# Nanobody substitutions against an Aerococcus putative Se/S carrier protein-like domain

The target is a putative Se/S carrier protein-like domain-containing protein from Aerococcus, possibly a single domain of it.

Target sequence: MTIFLLTFKGAQAAMQGEKEFKEAGFSARLVPTPESISAACGLALRIKNTNFEDINQFFSQERRKGTGLYLIEGEGRSKQYTALDWN

Starting nanobody, numbered sequentially along the chain: QVKLEESGGGSVQTGGSLRLTCAASGRIFRAYIMGWFRQAPGKEREFVSGINWRGESIGYADSVKGRFTISRDNAKNTVDLQMNSLKPEDTAIYYCAAVPFLKRTMIEENVKYWGQGTQVTVSS

All structures and binding outcomes here come from computation rather than from measurement.

## Trial 1: p.Arg30Gln

The starting nanobody is the first parent sequence. Its Arg30, in CDR1, lies against the target's Arg63, bringing two positive charges close together. With glutamine in its place, predicted binding is weaker.

Gln30 only grazes the target's Glu20 and Phe58. Losing the long arginine's packing may cost more than relieving the repulsion gains. The parent sequence stays.

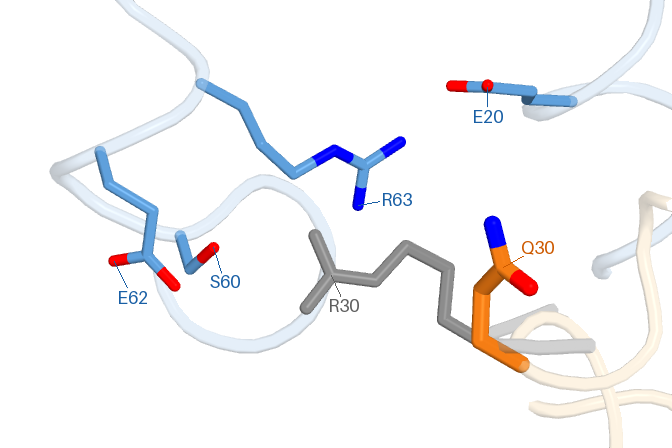
The p.Arg30Gln substitution, with the old side chain in gray, the new one in orange, and target residues Glu20, Ser60, Glu62 and Arg63 in blue. Dashes in these pictures mark polar contacts in a single prediction; the text goes by what most predictions agree on, which may be fewer bonds.

## Trial 2: p.Phe101Trp

Phe101, in the binder's CDR3, forms a backbone-to-backbone hydrogen bond with the target's Ala24 and nestles among Ala24, Phe26, Asp54, Gln57 and Phe58. Changing it to tryptophan is predicted to be deleterious.

Trp101 keeps the hydrogen bond and all the same neighbors, so the contacts do not explain the loss. The larger ring system may simply fit less comfortably. Phenylalanine is retained.

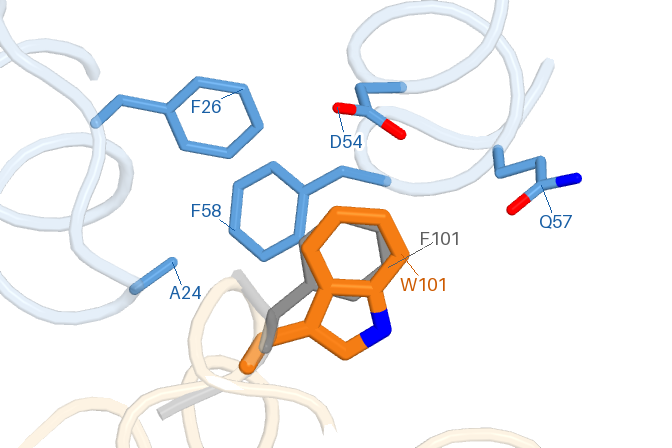
The p.Phe101Trp substitution beside target residues Ala24, Phe26, Asp54, Gln57 and Phe58.

## Trial 3: p.Phe101Ile

The same phenylalanine, seated by the target's Phe26 and Phe58, now becomes isoleucine. This variant is expected to be a much weaker binder and is dropped.

It cannot be placed reliably on the target. Isoleucine is hydrophobic, but it is smaller and branches close to the backbone, so it probably cannot fill the space as a flat ring does.

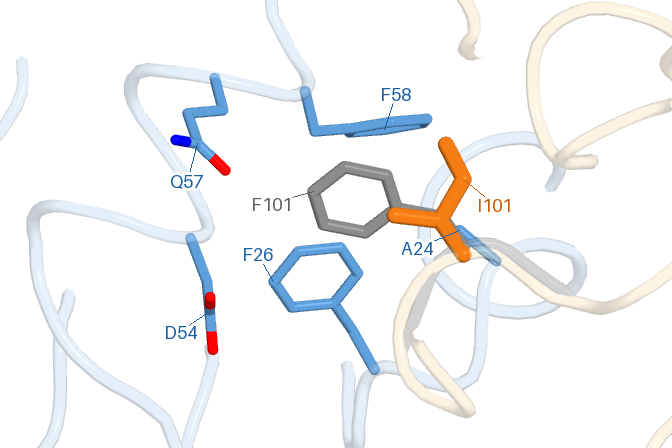
The p.Phe101Ile substitution with the target's Ala24, Phe26, Asp54, Gln57 and Phe58.

## Trial 4: p.Arg54Leu

The binder's Arg54, in CDR2, only brushes the target's Asn56 and Gln57. With leucine there, predicted binding is essentially unchanged.

Leu54 makes no consistent contact with the target. The position seems too peripheral for its charge to matter much, and the parent sequence keeps arginine.

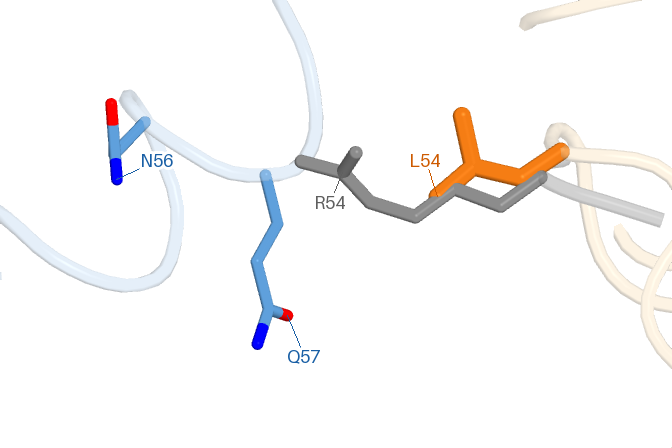
The p.Arg54Leu substitution near target residues Asn56 and Gln57.

## Trial 5: p.Leu102Ala

Leu102, in CDR3, also hydrogen-bonds backbone to backbone with the target's Ala24, and it rests on the loop residues Gly25 and Phe26 and on helical Asp54. Trimming it to alanine reduces predicted binding.

Ala102 preserves the hydrogen bond and the loop contacts but no longer reaches Asp54. The binder's Ala31 also loses touch with the target's Phe58, and Phe101 stops packing against Ala24. Leucine's bulk appears to help seat its neighbors, and it stays.

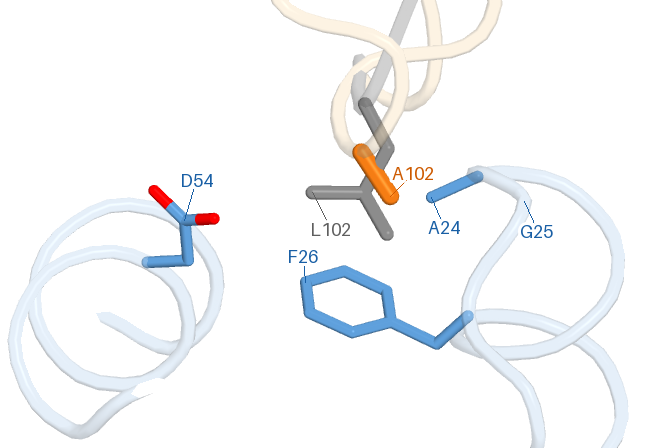
The p.Leu102Ala substitution with the target's Ala24, Gly25, Phe26 and Asp54.

## Trial 6: p.Arg104Tyr

Arg104, in CDR3, forms a salt bridge with the target's Asp54. A tyrosine here is predicted to be strongly deleterious, so arginine remains.

No dependable binding arrangement emerges for the variant. A neutral ring cannot supply the charge that pairs with aspartate, which is a likely part of the loss.

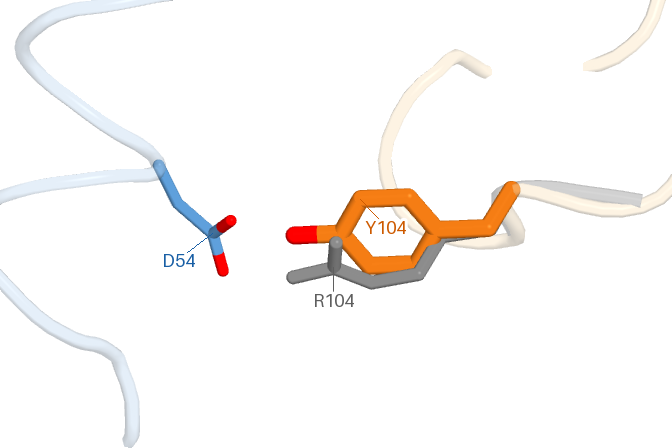
The p.Arg104Tyr variant laid onto the parent's pose, with the target's Asp54.

## Trial 7: p.Ala31Leu

The binder's Ala31, in CDR1, tucks against the target's helical residues Glu23, Ala24 and Phe58. When it grows to leucine, predicted binding is far weaker.

The model no longer settles on a convincing complex. A methyl group seems to be about all this spot can hold, and leucine would probably push the surfaces apart. Alanine is kept.

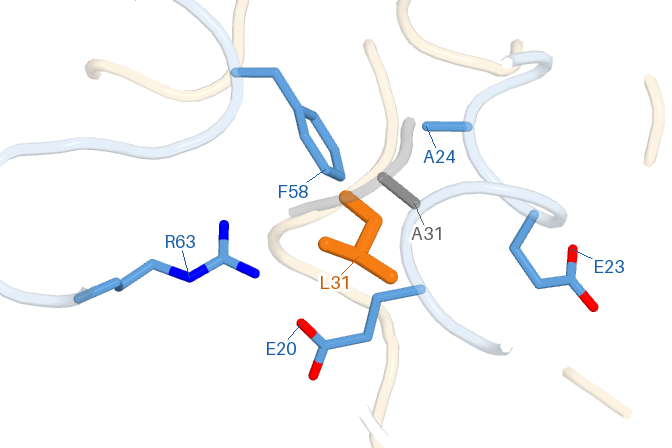
The p.Ala31Leu substitution among target residues Glu20, Glu23, Ala24, Phe58 and Arg63.

## Trial 8: p.Phe101Glu and p.Leu102Tyr

This trial changes both CDR3 residues that bond to the backbone of the target's Ala24. Phe101, beside the target's Phe26 and Phe58, becomes glutamate, while Leu102, over Gly25 and Phe26, becomes tyrosine. The pair is far inferior by the score and is discarded.

The variant's position on the target is uncertain. Glutamate would bring a negative charge into a largely nonpolar site near Asp54, and tyrosine might crowd the loop, but their effects cannot be separated.

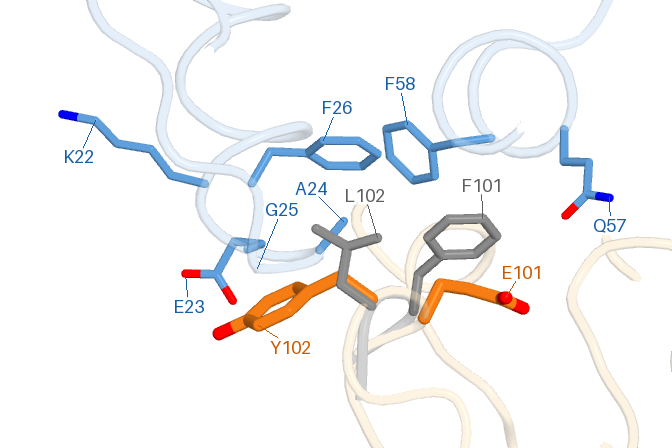
The p.Phe101Glu and p.Leu102Tyr variant laid onto the parent's pose, with target residues including Ala24, Gly25, Phe26 and Phe58.

## Trial 9: p.Phe101Leu

Leucine now replaces the binder's Phe101 in its seat among the target's Ala24, Phe26 and Phe58. Predicted binding is greatly reduced, and the parent sequence stands.

Again, no trustworthy complex is found. Both aliphatic replacements fare much worse than phenylalanine, whereas tryptophan loses less. The site therefore seems to want an aromatic ring, preferably of phenylalanine's size.

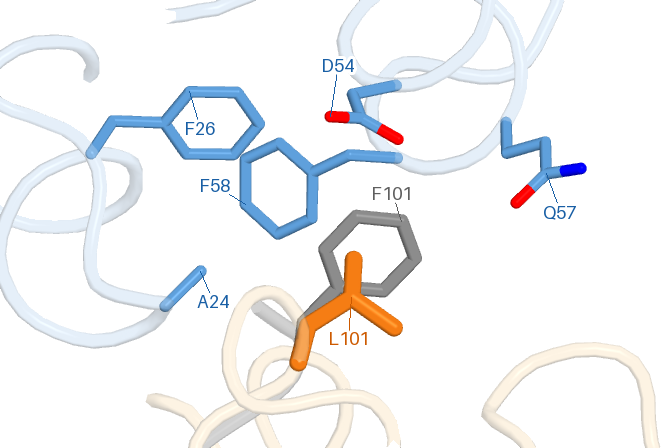
The p.Phe101Leu substitution with the target's Ala24, Phe26, Asp54, Gln57 and Phe58.

## Trial 10: p.Arg27Tyr

Arg27, in CDR1, hydrogen-bonds to the target's Gln16 and leans on Lys19, another positively charged residue on that helix. The tyrosine variant is expected to be a stronger binder.

Tyr27 keeps a hydrogen bond to Gln16 and now packs against it too. The likely gain comes from removing the repulsion with Lys19 while still offering a polar group and a broad contact surface. This variant becomes the parent sequence.

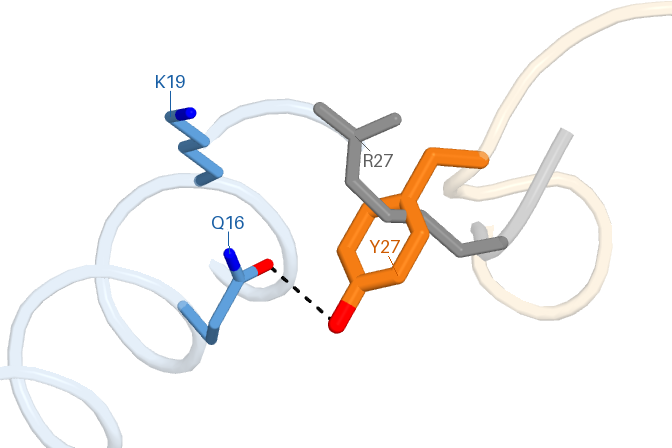
The p.Arg27Tyr substitution beside target residues Gln16 and Lys19.

## Trial 11: p.Tyr113Ile

Tyr113, at the end of CDR3, has only glancing contact with the target's Glu23. Exchanging it for isoleucine is predicted to be neutral.

Ile113 has no lasting contact with the target, and the binder's Tyr27 stops packing against Gln16. Neither interaction appears to count for much in this parent sequence, which keeps Tyr113.

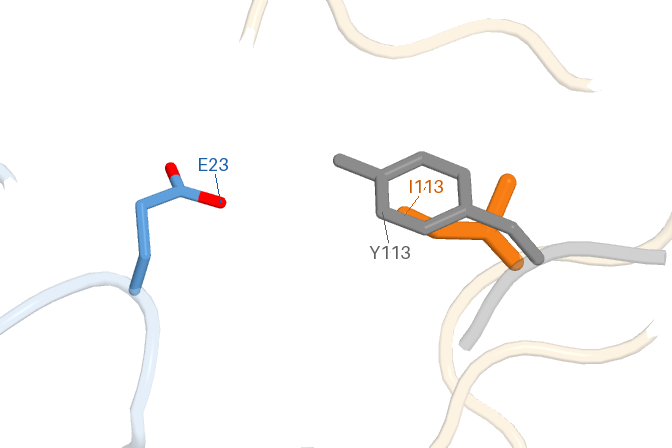
The p.Tyr113Ile substitution near the target's Glu23.

## Trial 12: p.Leu102Asp

Aspartate replaces the binder's Leu102, which covers the target's Gly25 and Phe26 and reaches Asp54. Predicted binding is much weaker, so leucine stays.

The modelled complex loses any well-defined arrangement. Aspartate gives up hydrophobic bulk, as alanine did, and would also put a negative charge near the target's Asp54. That added penalty could explain the larger loss.

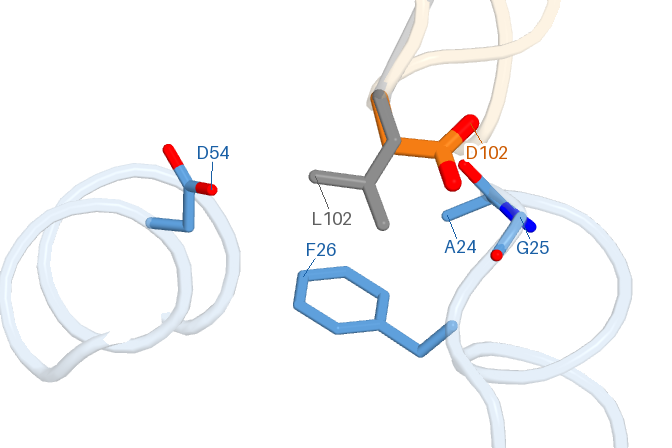
The p.Leu102Asp variant laid onto the parent's pose, with the target's Ala24, Gly25, Phe26 and Asp54.

## Trial 13: p.Ile28Val

In the parent sequence, Ile28 of CDR1 lies along the target's Lys19, Glu20 and Glu23. Shortening it to valine leaves predicted binding about the same.

Val28 touches the same residues, suggesting that isoleucine's extra carbon adds little. The substitution is not adopted in this trial.

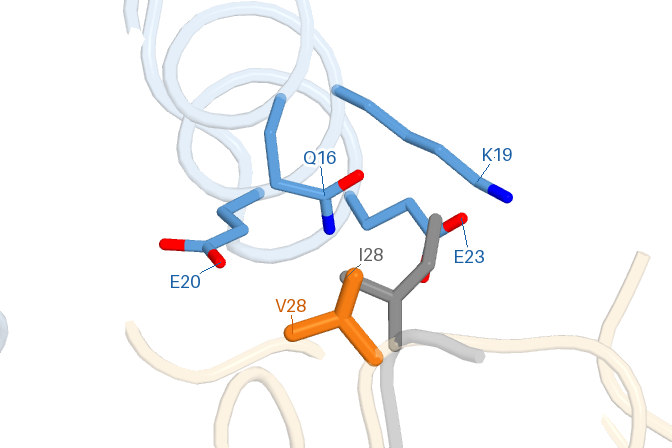
The p.Ile28Val substitution alongside target residues Gln16, Lys19, Glu20 and Glu23.

## Trial 14: p.Trp53Leu

Trp53, in CDR2, spreads across the target's Gln57, Phe58 and Ser60 in the parent sequence. With leucine there, predicted binding is improved.

Leu53 contacts only Phe58, and the binder's Arg104 loses a hydrogen bond to the target's Gln57, so the contacts alone do not account for the gain. Perhaps a compact hydrophobic side chain meets Phe58 with less crowding. Leu53 joins Tyr27 in the new parent sequence.

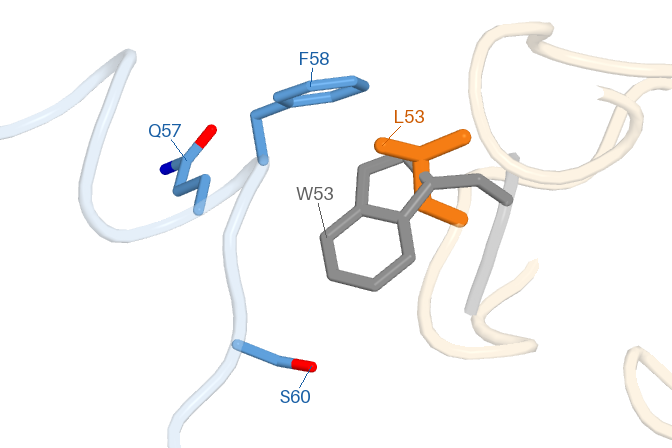
The p.Trp53Leu substitution with the target's Gln57, Phe58 and Ser60.

## Trial 15: p.Ile28Val and p.Tyr32Asp

Two CDR1 residues change together. Ile28, now touching the target's Lys19 and Glu23, becomes valine, and Tyr32, which lies against Glu23 and hydrogen-bonds to it, becomes aspartate. The combination is predicted to be beneficial.

Val28 just skims Glu23, while Asp32 sits against it with a like charge and without the hydrogen bond. Neither looks favorable in itself. However, the binder's Tyr27 gains packing with the target's Lys19 and Glu23, and Arg30 with Glu20, so the smaller side chains may let CDR1 settle along the helix.

Valine alone was neutral on an earlier parent sequence, which hints at a role for Asp32, but aspartate is never tested alone. Both substitutions are carried forward.

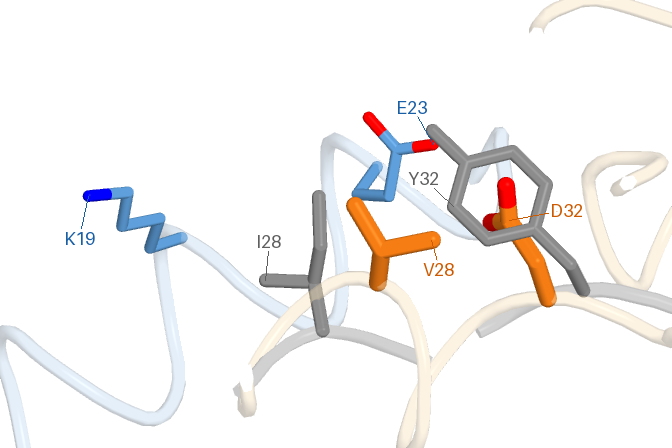
The p.Ile28Val and p.Tyr32Asp substitutions beside target residues Lys19 and Glu23.

## Trial 16: p.Pro100Tyr and p.Arg104Lys

In CDR3, Pro100 rests against the target's Ala24 and Arg104 pairs with Asp54. Changing them to tyrosine and lysine, respectively, gives what is expected to be a far weaker binder.

The variant finds no reliable placement. Tyrosine adds bulk and removes proline's constraint on the loop, while lysine keeps the charge but has less reach and fewer hydrogen-bond donors than arginine. Either could be responsible, and neither is kept.

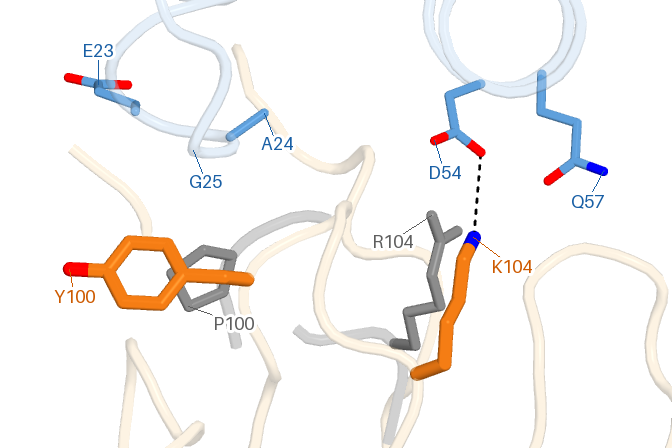
The p.Pro100Tyr and p.Arg104Lys substitutions with the target's Glu23, Ala24, Gly25, Asp54 and Gln57.

## What this target wants from a binder

The best design carries p.Arg27Tyr, p.Ile28Val, p.Tyr32Asp and p.Trp53Leu. Its predicted binding is far stronger than the starting nanobody's, and its interface is modelled with confidence.

Final sequence: QVKLEESGGGSVQTGGSLRLTCAASGYVFRADIMGWFRQAPGKEREFVSGINLRGESIGYADSVKGRFTISRDNAKNTVDLQMNSLKPEDTAIYYCAAVPFLKRTMIEENVKYWGQGTQVTVSS

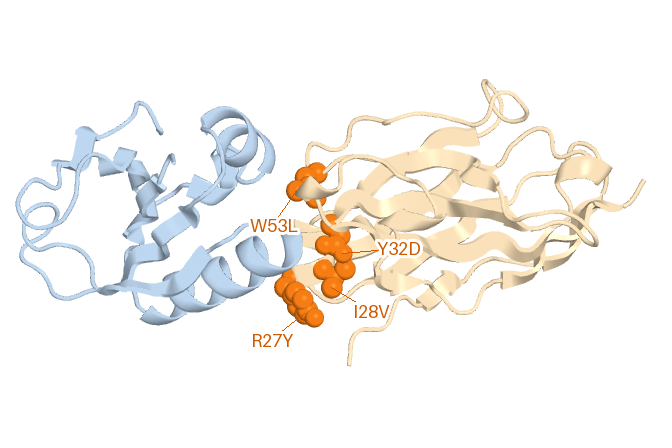
The whole final complex, with the target in pale blue, the binder in pale orange and the side chains that differ from the start as orange spheres.

The predictions favor an interface anchored by CDR3, with binder residues 101 and 102 hydrogen-bonded to the backbone of the target's Ala24. Position 101 does best with phenylalanine, between the target's Phe26 and Phe58, and position 102 with leucine over the Gly25–Phe26 loop. Arg104 supplies a salt bridge to the target's Asp54. Pro100 against Ala24 and Lys112 paired with Glu23 complete this region, though neither is tested alone.

In CDR1, the predictions favor a neutral tyrosine at 27 beside the target's Lys19, a small alanine at 31, and arginine at 30, which in the final model forms a salt bridge with the target's Glu20. Val28 and Asp32 are supported only as a pair. In CDR2, leucine is preferred to tryptophan at 53, against the target's Phe58. Binder positions 54 and 113 tolerate the substitutions tried, although Tyr113 hydrogen-bonds to the target's Glu23 in the final model.

The predictions argue against added bulk at binder position 31, an aliphatic or oversized side chain at 101, a small or acidic one at 102, and giving up the arginines at 30 and 104. Like charges need judging case by case: removing one beside the target's Lys19 is predicted to help, yet the best design keeps Arg30 near the target's Arg63 and Asp32 near its Glu23.